# Fitting a minibinder to a transposase zinc-ribbon domain protein

The binder covered a largely helical, hydrophobic surface, bordered by polar loops, on a transposase zinc-ribbon domain protein from Methanobrevibacter. It was 72 residues long and made contact mainly through two helices and the loop between them.

Target sequence: MPRNNNESINLNLPNEEHSIELFRKIRWSEGVYCPKCHSFHVEKRGPQGRIHRYQCKDCNTNFSDFTNTIFQNSQTPIGTMFYILFNLKNKKTSQLAKETGLTRQTIYRVKKLFKEKTQTEQKIKN

Starting binder: DDDDEEAREIARNVYKILRAIFNFPPDGKKISPKRKKLLIEFLKEFFEVIAKNNPGFPSVDEFIRYFREFLQ

Predicted starting complex, target first:
Amino acid sequence: MPRNNNESINLNLPNEEHSIELFRKIRWSEGVYCPKCHSFHVEKRGPQGRIHRYQCKDCNTNFSDFTNTIFQNSQTPIGTMFYILFNLKNKKTSQLAKETGLTRQTIYRVKKLFKEKTQTEQKIKN
Amino acid sequence: DDDDEEAREIARNVYKILRAIFNFPPDGKKISPKRKKLLIEFLKEFFEVIAKNNPGFPSVDEFIRYFREFLQ
């Protein structure tokens, strides 16, 4: 039986389904709200695969658990994303790709997205 | 103390990563107790994998203590 060293090099990441549930609880800990108008008048549109979808009743914006997050338009598992982000400074793109089983292009895209999101983020204000 | 300041800088960087991941709303300067508890749970689940691959990172208990202090 062939061994596949490209899937994961002993990362032992948490279960993805559990990770998505915890992500959802954290993001919506104050209630589900519209990312555009901040209204809490939100209708749940039911699941689509591994995420939940919603519609704002006040401005009709459609959104999901991942809208406006680094996971938007990404199939990268939550644990894998977290691992990549913590190791961006200490590991090369080729090493992260080997460890995670993702392409170097995907690792580069994550790095670019994170840089963009953190460029608007200031250090903690006094 | 230099060691304390370095640990606080690690906590600041971790929080920056968490904000990118969760895209929290503008909620002023405070994080609700519920969100804080859930973030700690999240970090405990993922931290062992991350720390294993970053020599010199604090122990899980030390990191969580600094992170809680930072969130206040």

Nothing here was measured: the structures were predicted, and every binding outcome came from scoring those modelled interfaces. Each mutant was built on and compared with the reference, meaning the best design up to that point. All replacements were in the binder.

## The rim and the groove along target I26

E9Q with K34L scored level with the reference. E9 had only grazed target K123, and Q9 found no lasting partner. L34 still lay against target S29 but could not make the lysine's hydrogen bond to its backbone, so that bond appeared dispensable. The starting design remained the reference.

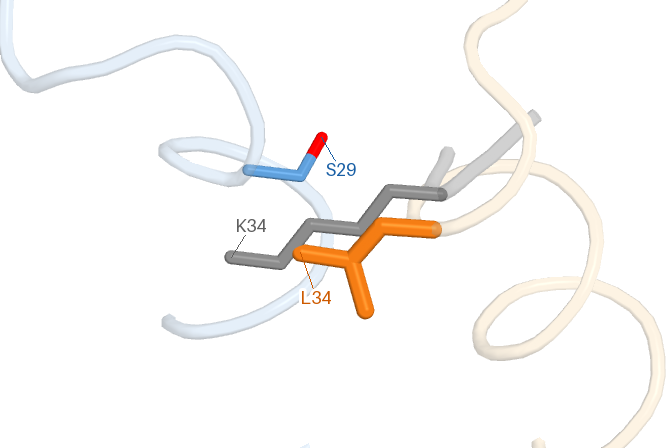
K34L beside target S29, with the old side chain in gray, the new one in orange and target residues in blue. These views use one predicted model apiece and draw its polar contacts as dashes; the text follows the consensus of the predictions, so the two can differ.

E9A, F22S and E45D together were predicted to weaken binding greatly. F22, at the end of helix 1, had rested on target F23 and I26, and the small, polar serine held neither. The shorter D45 lost the glutamate's hydrogen bond to target H18, while A9 made no stable contact. Uncovering the hydrophobic patch was a plausible cause, though the loss at position 45 may have contributed.

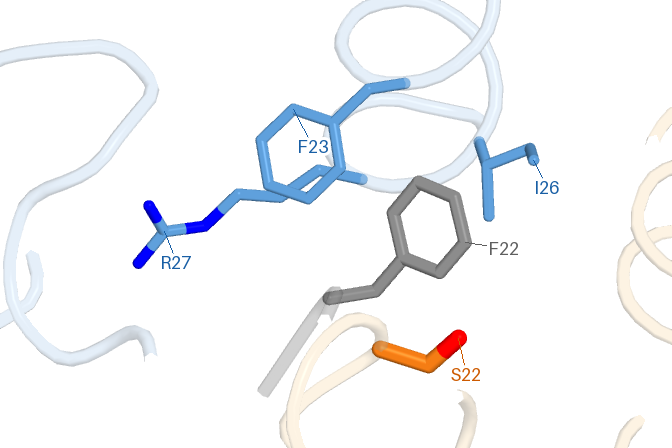
F22S near target F23, I26 and R27.

The mutant carrying L18I, F22D and F42I scored below the reference. I18 lost target F82, and D22 traded hydrophobic packing for a backbone hydrogen bond to target Y33. In helix 2, I42 kept target L22 and I26 but no longer reached I78 or F82. The binder shifted, and new polar contacts with target K89 and N90 apparently did not repay the lost packing.

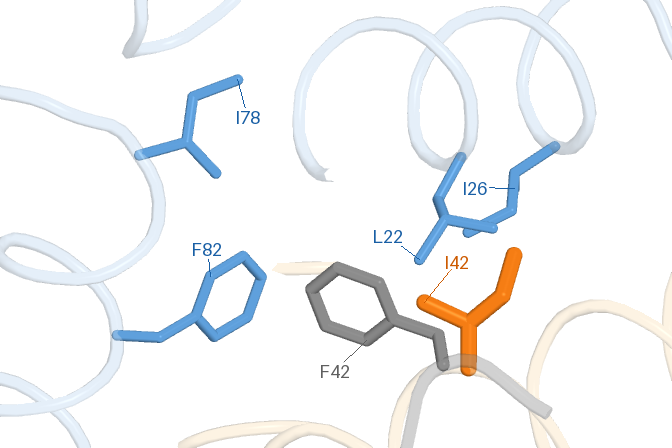
F42I among target L22, I26, I78 and F82.

## Helix 2 and the surface around target P14

E45L with I50L was predicted to strengthen binding and became the reference. L45 gave up the hydrogen bond to target H18 but lay against both that ring and P14, surfaces that can accommodate a nonpolar side chain. L50 retained target F82 and F86, and binder F46 gained target S19 and I78. Closer hydrophobic packing may explain the gain, but neither replacement was tested alone.

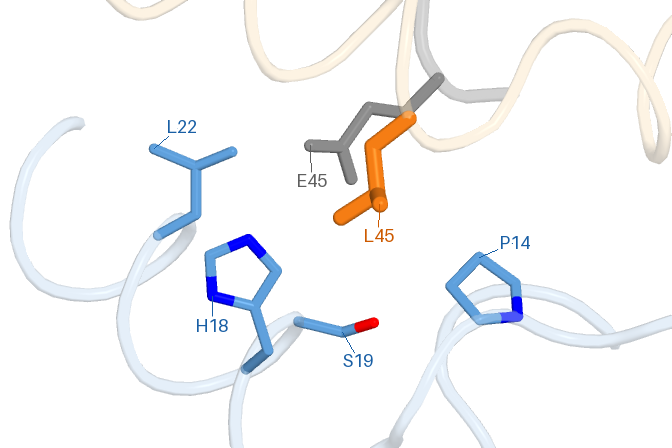
E45L near target P14, H18, S19 and L22.

E41V plus L45F scored below this new reference. Both new side chains packed against target L22, and F45 kept P14 and H18. However, binder F42 lost target F82, and binder K52 lost target Y83. Extra contact at the edge may have disturbed the fit farther in.

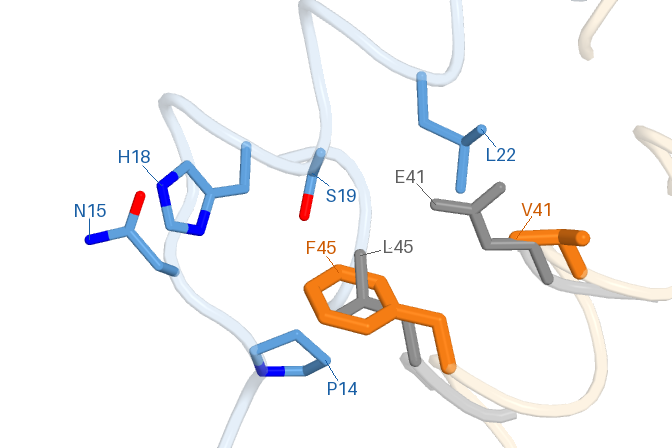
L45F and E41V beside target P14, N15, H18, S19 and L22.

Combining F22L, F46N and V49S was predicted to weaken binding sharply. L22 kept target F23 and I26 but lost R27. F46 had spanned target P14, S19, I78 and G79, whereas N46 contacted only F82. S49 exchanged packing on target G79 and Y83 for a hydrogen bond to the N12 backbone. Shrinking all three side chains probably left too little surface buried.

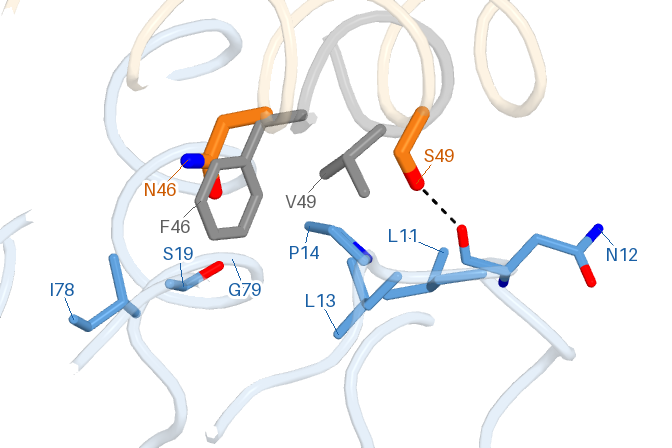
F46N and V49S near target L11, N12, L13, P14, S19, I78 and G79.

## Helix 1 and the target's aromatic patches

F22L with G56E left predicted binding essentially unchanged, so the reference stayed. Leucine again covered target F23 and I26 without reaching R27, and loop position 56 made no lasting contact before or after. In this background, a smaller hydrophobic residue seemed sufficient at position 22.

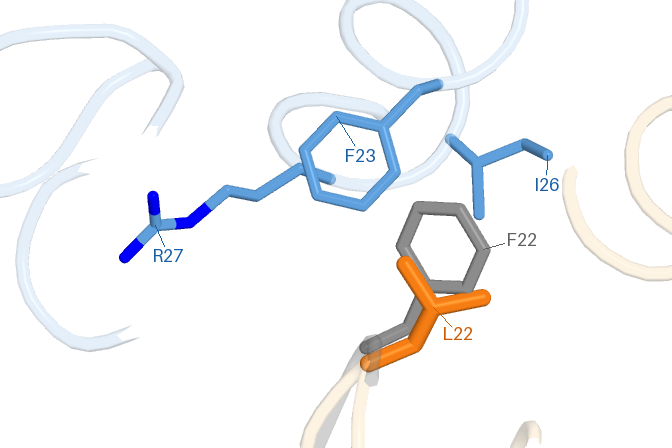
F22L against target F23, I26 and R27.

I21M, K29R and V49S together scored about the same as the reference and were not kept. M21 held target F71 and F82 but dropped F23, I70 and L85. Position 29 stayed clear of the target. S49 hydrogen-bonded to the backbone of target L11 and N12, perhaps offsetting the loss of the valine's packing.

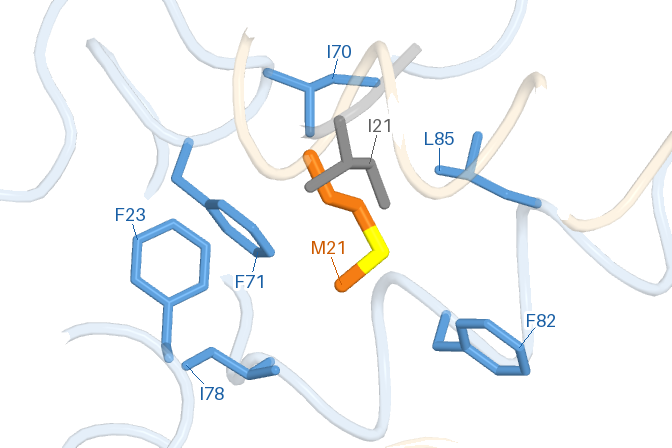
I21M among target F23, I70, F71, I78, F82 and L85.

With N13R, A20V and I21M, the mutant scored above the reference and replaced it. N13 had lacked a stable partner, but the longer arginine lay against target F86 and hydrogen-bonded to its backbone. V20 added target K117 to the alanine's contact with F114, and M21 again held F71 and F82. Since I21M had just appeared in a neutral mutant, positions 13 and 20 were the likelier sources of the gain, though neither was isolated.

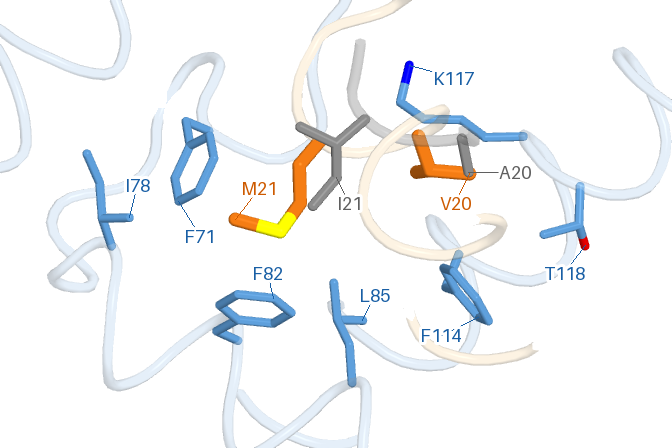
I21M and A20V near target F71, I78, F82, L85, F114, K117 and T118.

## The end of helix 1 and its partners across the interface

K16L, F22L and V49S scored far below the updated reference. L16 made new contacts with target F114 and T118. However, L22 lost both packing and a backbone hydrogen bond with target R27, and S49 left target Y83 for the L11 backbone. Binder R35 also lost its hydrogen bonds to the backbone of target I26 and R27.

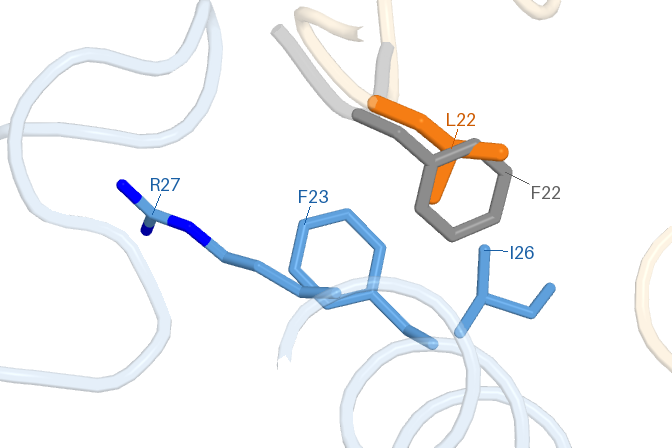
F22L beside target F23, I26 and R27.

F22L and V49S, without K16L, were also predicted to weaken binding greatly, so K16L was not needed for the drop. The same contacts changed at positions 22 and 49, and binder F42 lost target F82. Each replacement had been tolerated separately in the previous reference. Either their costs compounded or the new helix 1 residues made the interface less forgiving.

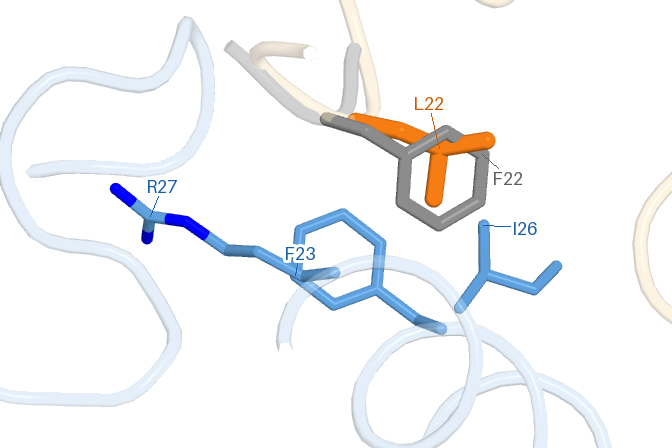
F22L near target F23, I26 and R27.

The combination of F22G, L38H and L45Y scored far below the reference. Glycine, with no side chain, only brushed target F23 and R27. H38 added hydrogen bonds to target S29 and the K25 backbone, while Y45 reached target L22 and bonded to the N15 backbone. These additions seemingly could not replace the missing ring, though the new side chains may have carried costs of their own.

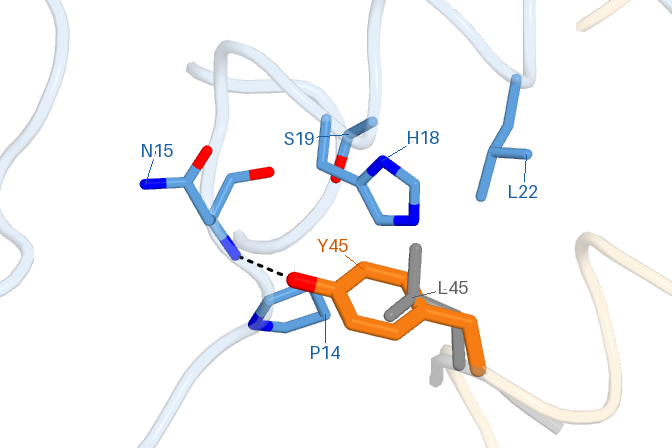
L45Y beside target P14, N15, H18, S19 and L22.

For V14Y, R19K and F22I, predicted binding was much weaker. Y14 kept target F82 but lost F86, and K19 failed to maintain the arginine's salt bridge to target E121. I22 covered target F23 and I26 but lost R27. Helix 1 thus loosened at three sites, any of which could have mattered.

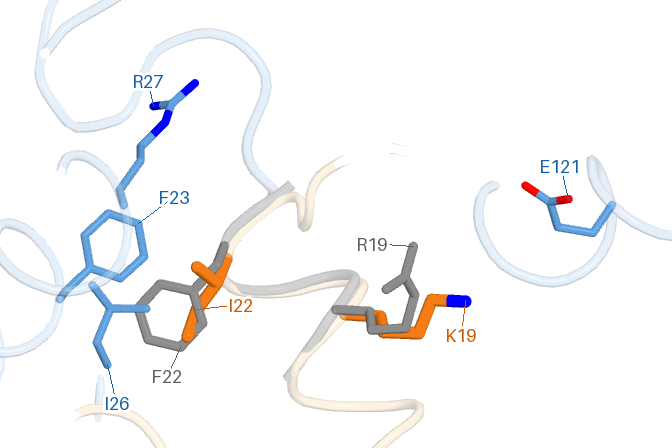
F22I and R19K with target F23, I26, R27 and E121.

## The flanks of both helices

L39M with F46N was predicted to weaken binding. M39 preserved the contact with target I26, but N46 kept only F82, giving up P14, S19, I78 and G79. As in the earlier F46N mutant, a small amide appeared unable to fill the space the ring had occupied.

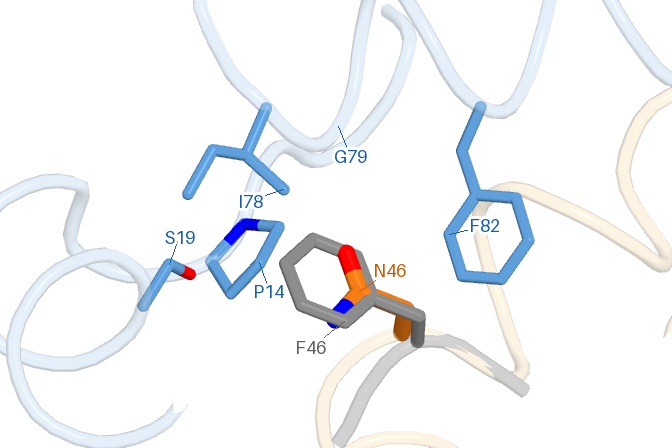
F46N among target P14, S19, I78, G79 and F82.

R13K and F47A made no appreciable difference to the score, and the reference stood. Lysine reproduced the arginine's packing and hydrogen bond at target F86, suggesting that either long, basic side chain served. Position 47 had no regular target partner in either form. Binder L45 lost target P14 and H18 without an evident net cost.

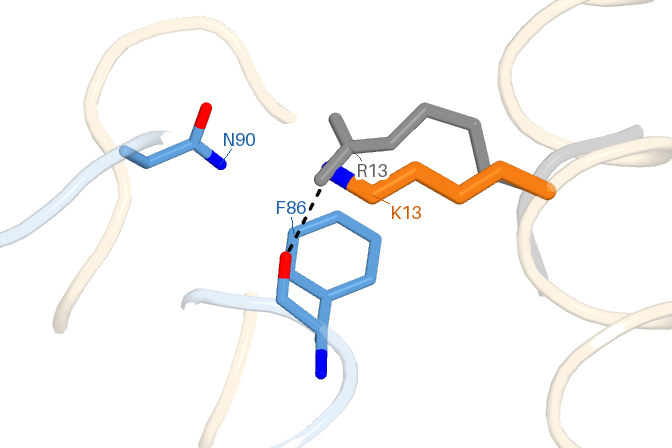
R13K near target F86 and N90.

V20G, P25L and F57M together scored on a par with the reference and were not adopted. G20 lost target F114 and scarcely met K117, L25 lost the proline's faint contact with target Y33, and M57 kept target F86. Binder M21 moved from target F71 and F82 to I70 and L85. The valine's packing therefore seemed nonessential, at least with this rearrangement.

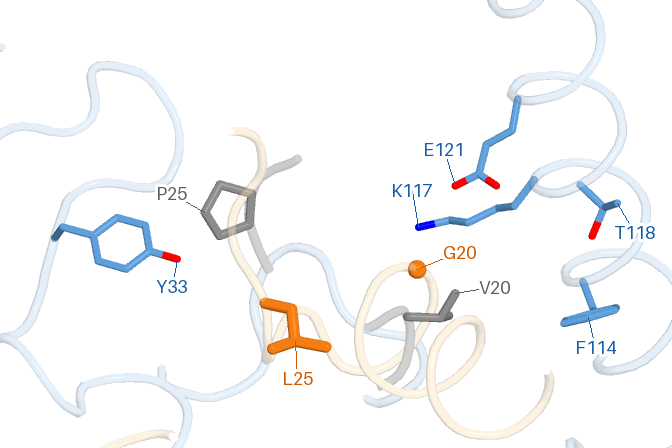
V20G and P25L near target Y33, F114, K117, T118 and E121.

## What this target wants from a binder

The best design carried N13R, A20V, I21M, E45L and I50L. It scored far above the start, with a confidently predicted interface.

Final binder: DDDDEEAREIARRVYKILRVMFNFPPDGKKISPKRKKLLIEFLKLFFEVLAKNNPGFPSVDEFIRYFREFLQ

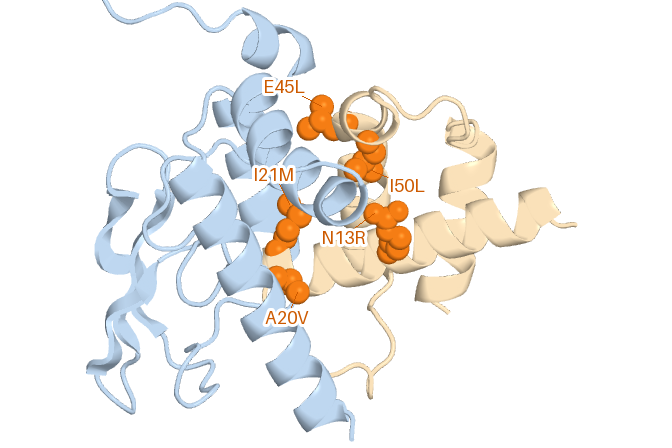
The final complex, with the target in pale blue, the binder in pale orange and side chains that differ from the start as orange spheres.

The predictions favored a continuous hydrophobic face. Binder F22 covered target F23, I26 and R27, F42 bridged target L22, I26, I78 and F82, and F46 spanned target P14 to F82. Phenylalanine was the safest choice at all three. Around them, nonpolar binder residues 14, 17, 18, 21 and 50 packed on target F82, with 14, 17 and 50 also reaching F86.

At the edges, the models favored leucine at binder position 45, valine at 49 and arginine or lysine at 13. Binder R19, paired with target E121, and R35, bonded around target I26 to S29, looked worth preserving. Binder positions 20, 34 and 47 appeared more tolerant.

The predictions argued against small or polar residues at binder positions 22 and 46, against combining F22L with V49S and, less firmly, against aromatics at 45. New peripheral hydrogen bonds did not rescue mutants that had given up central packing.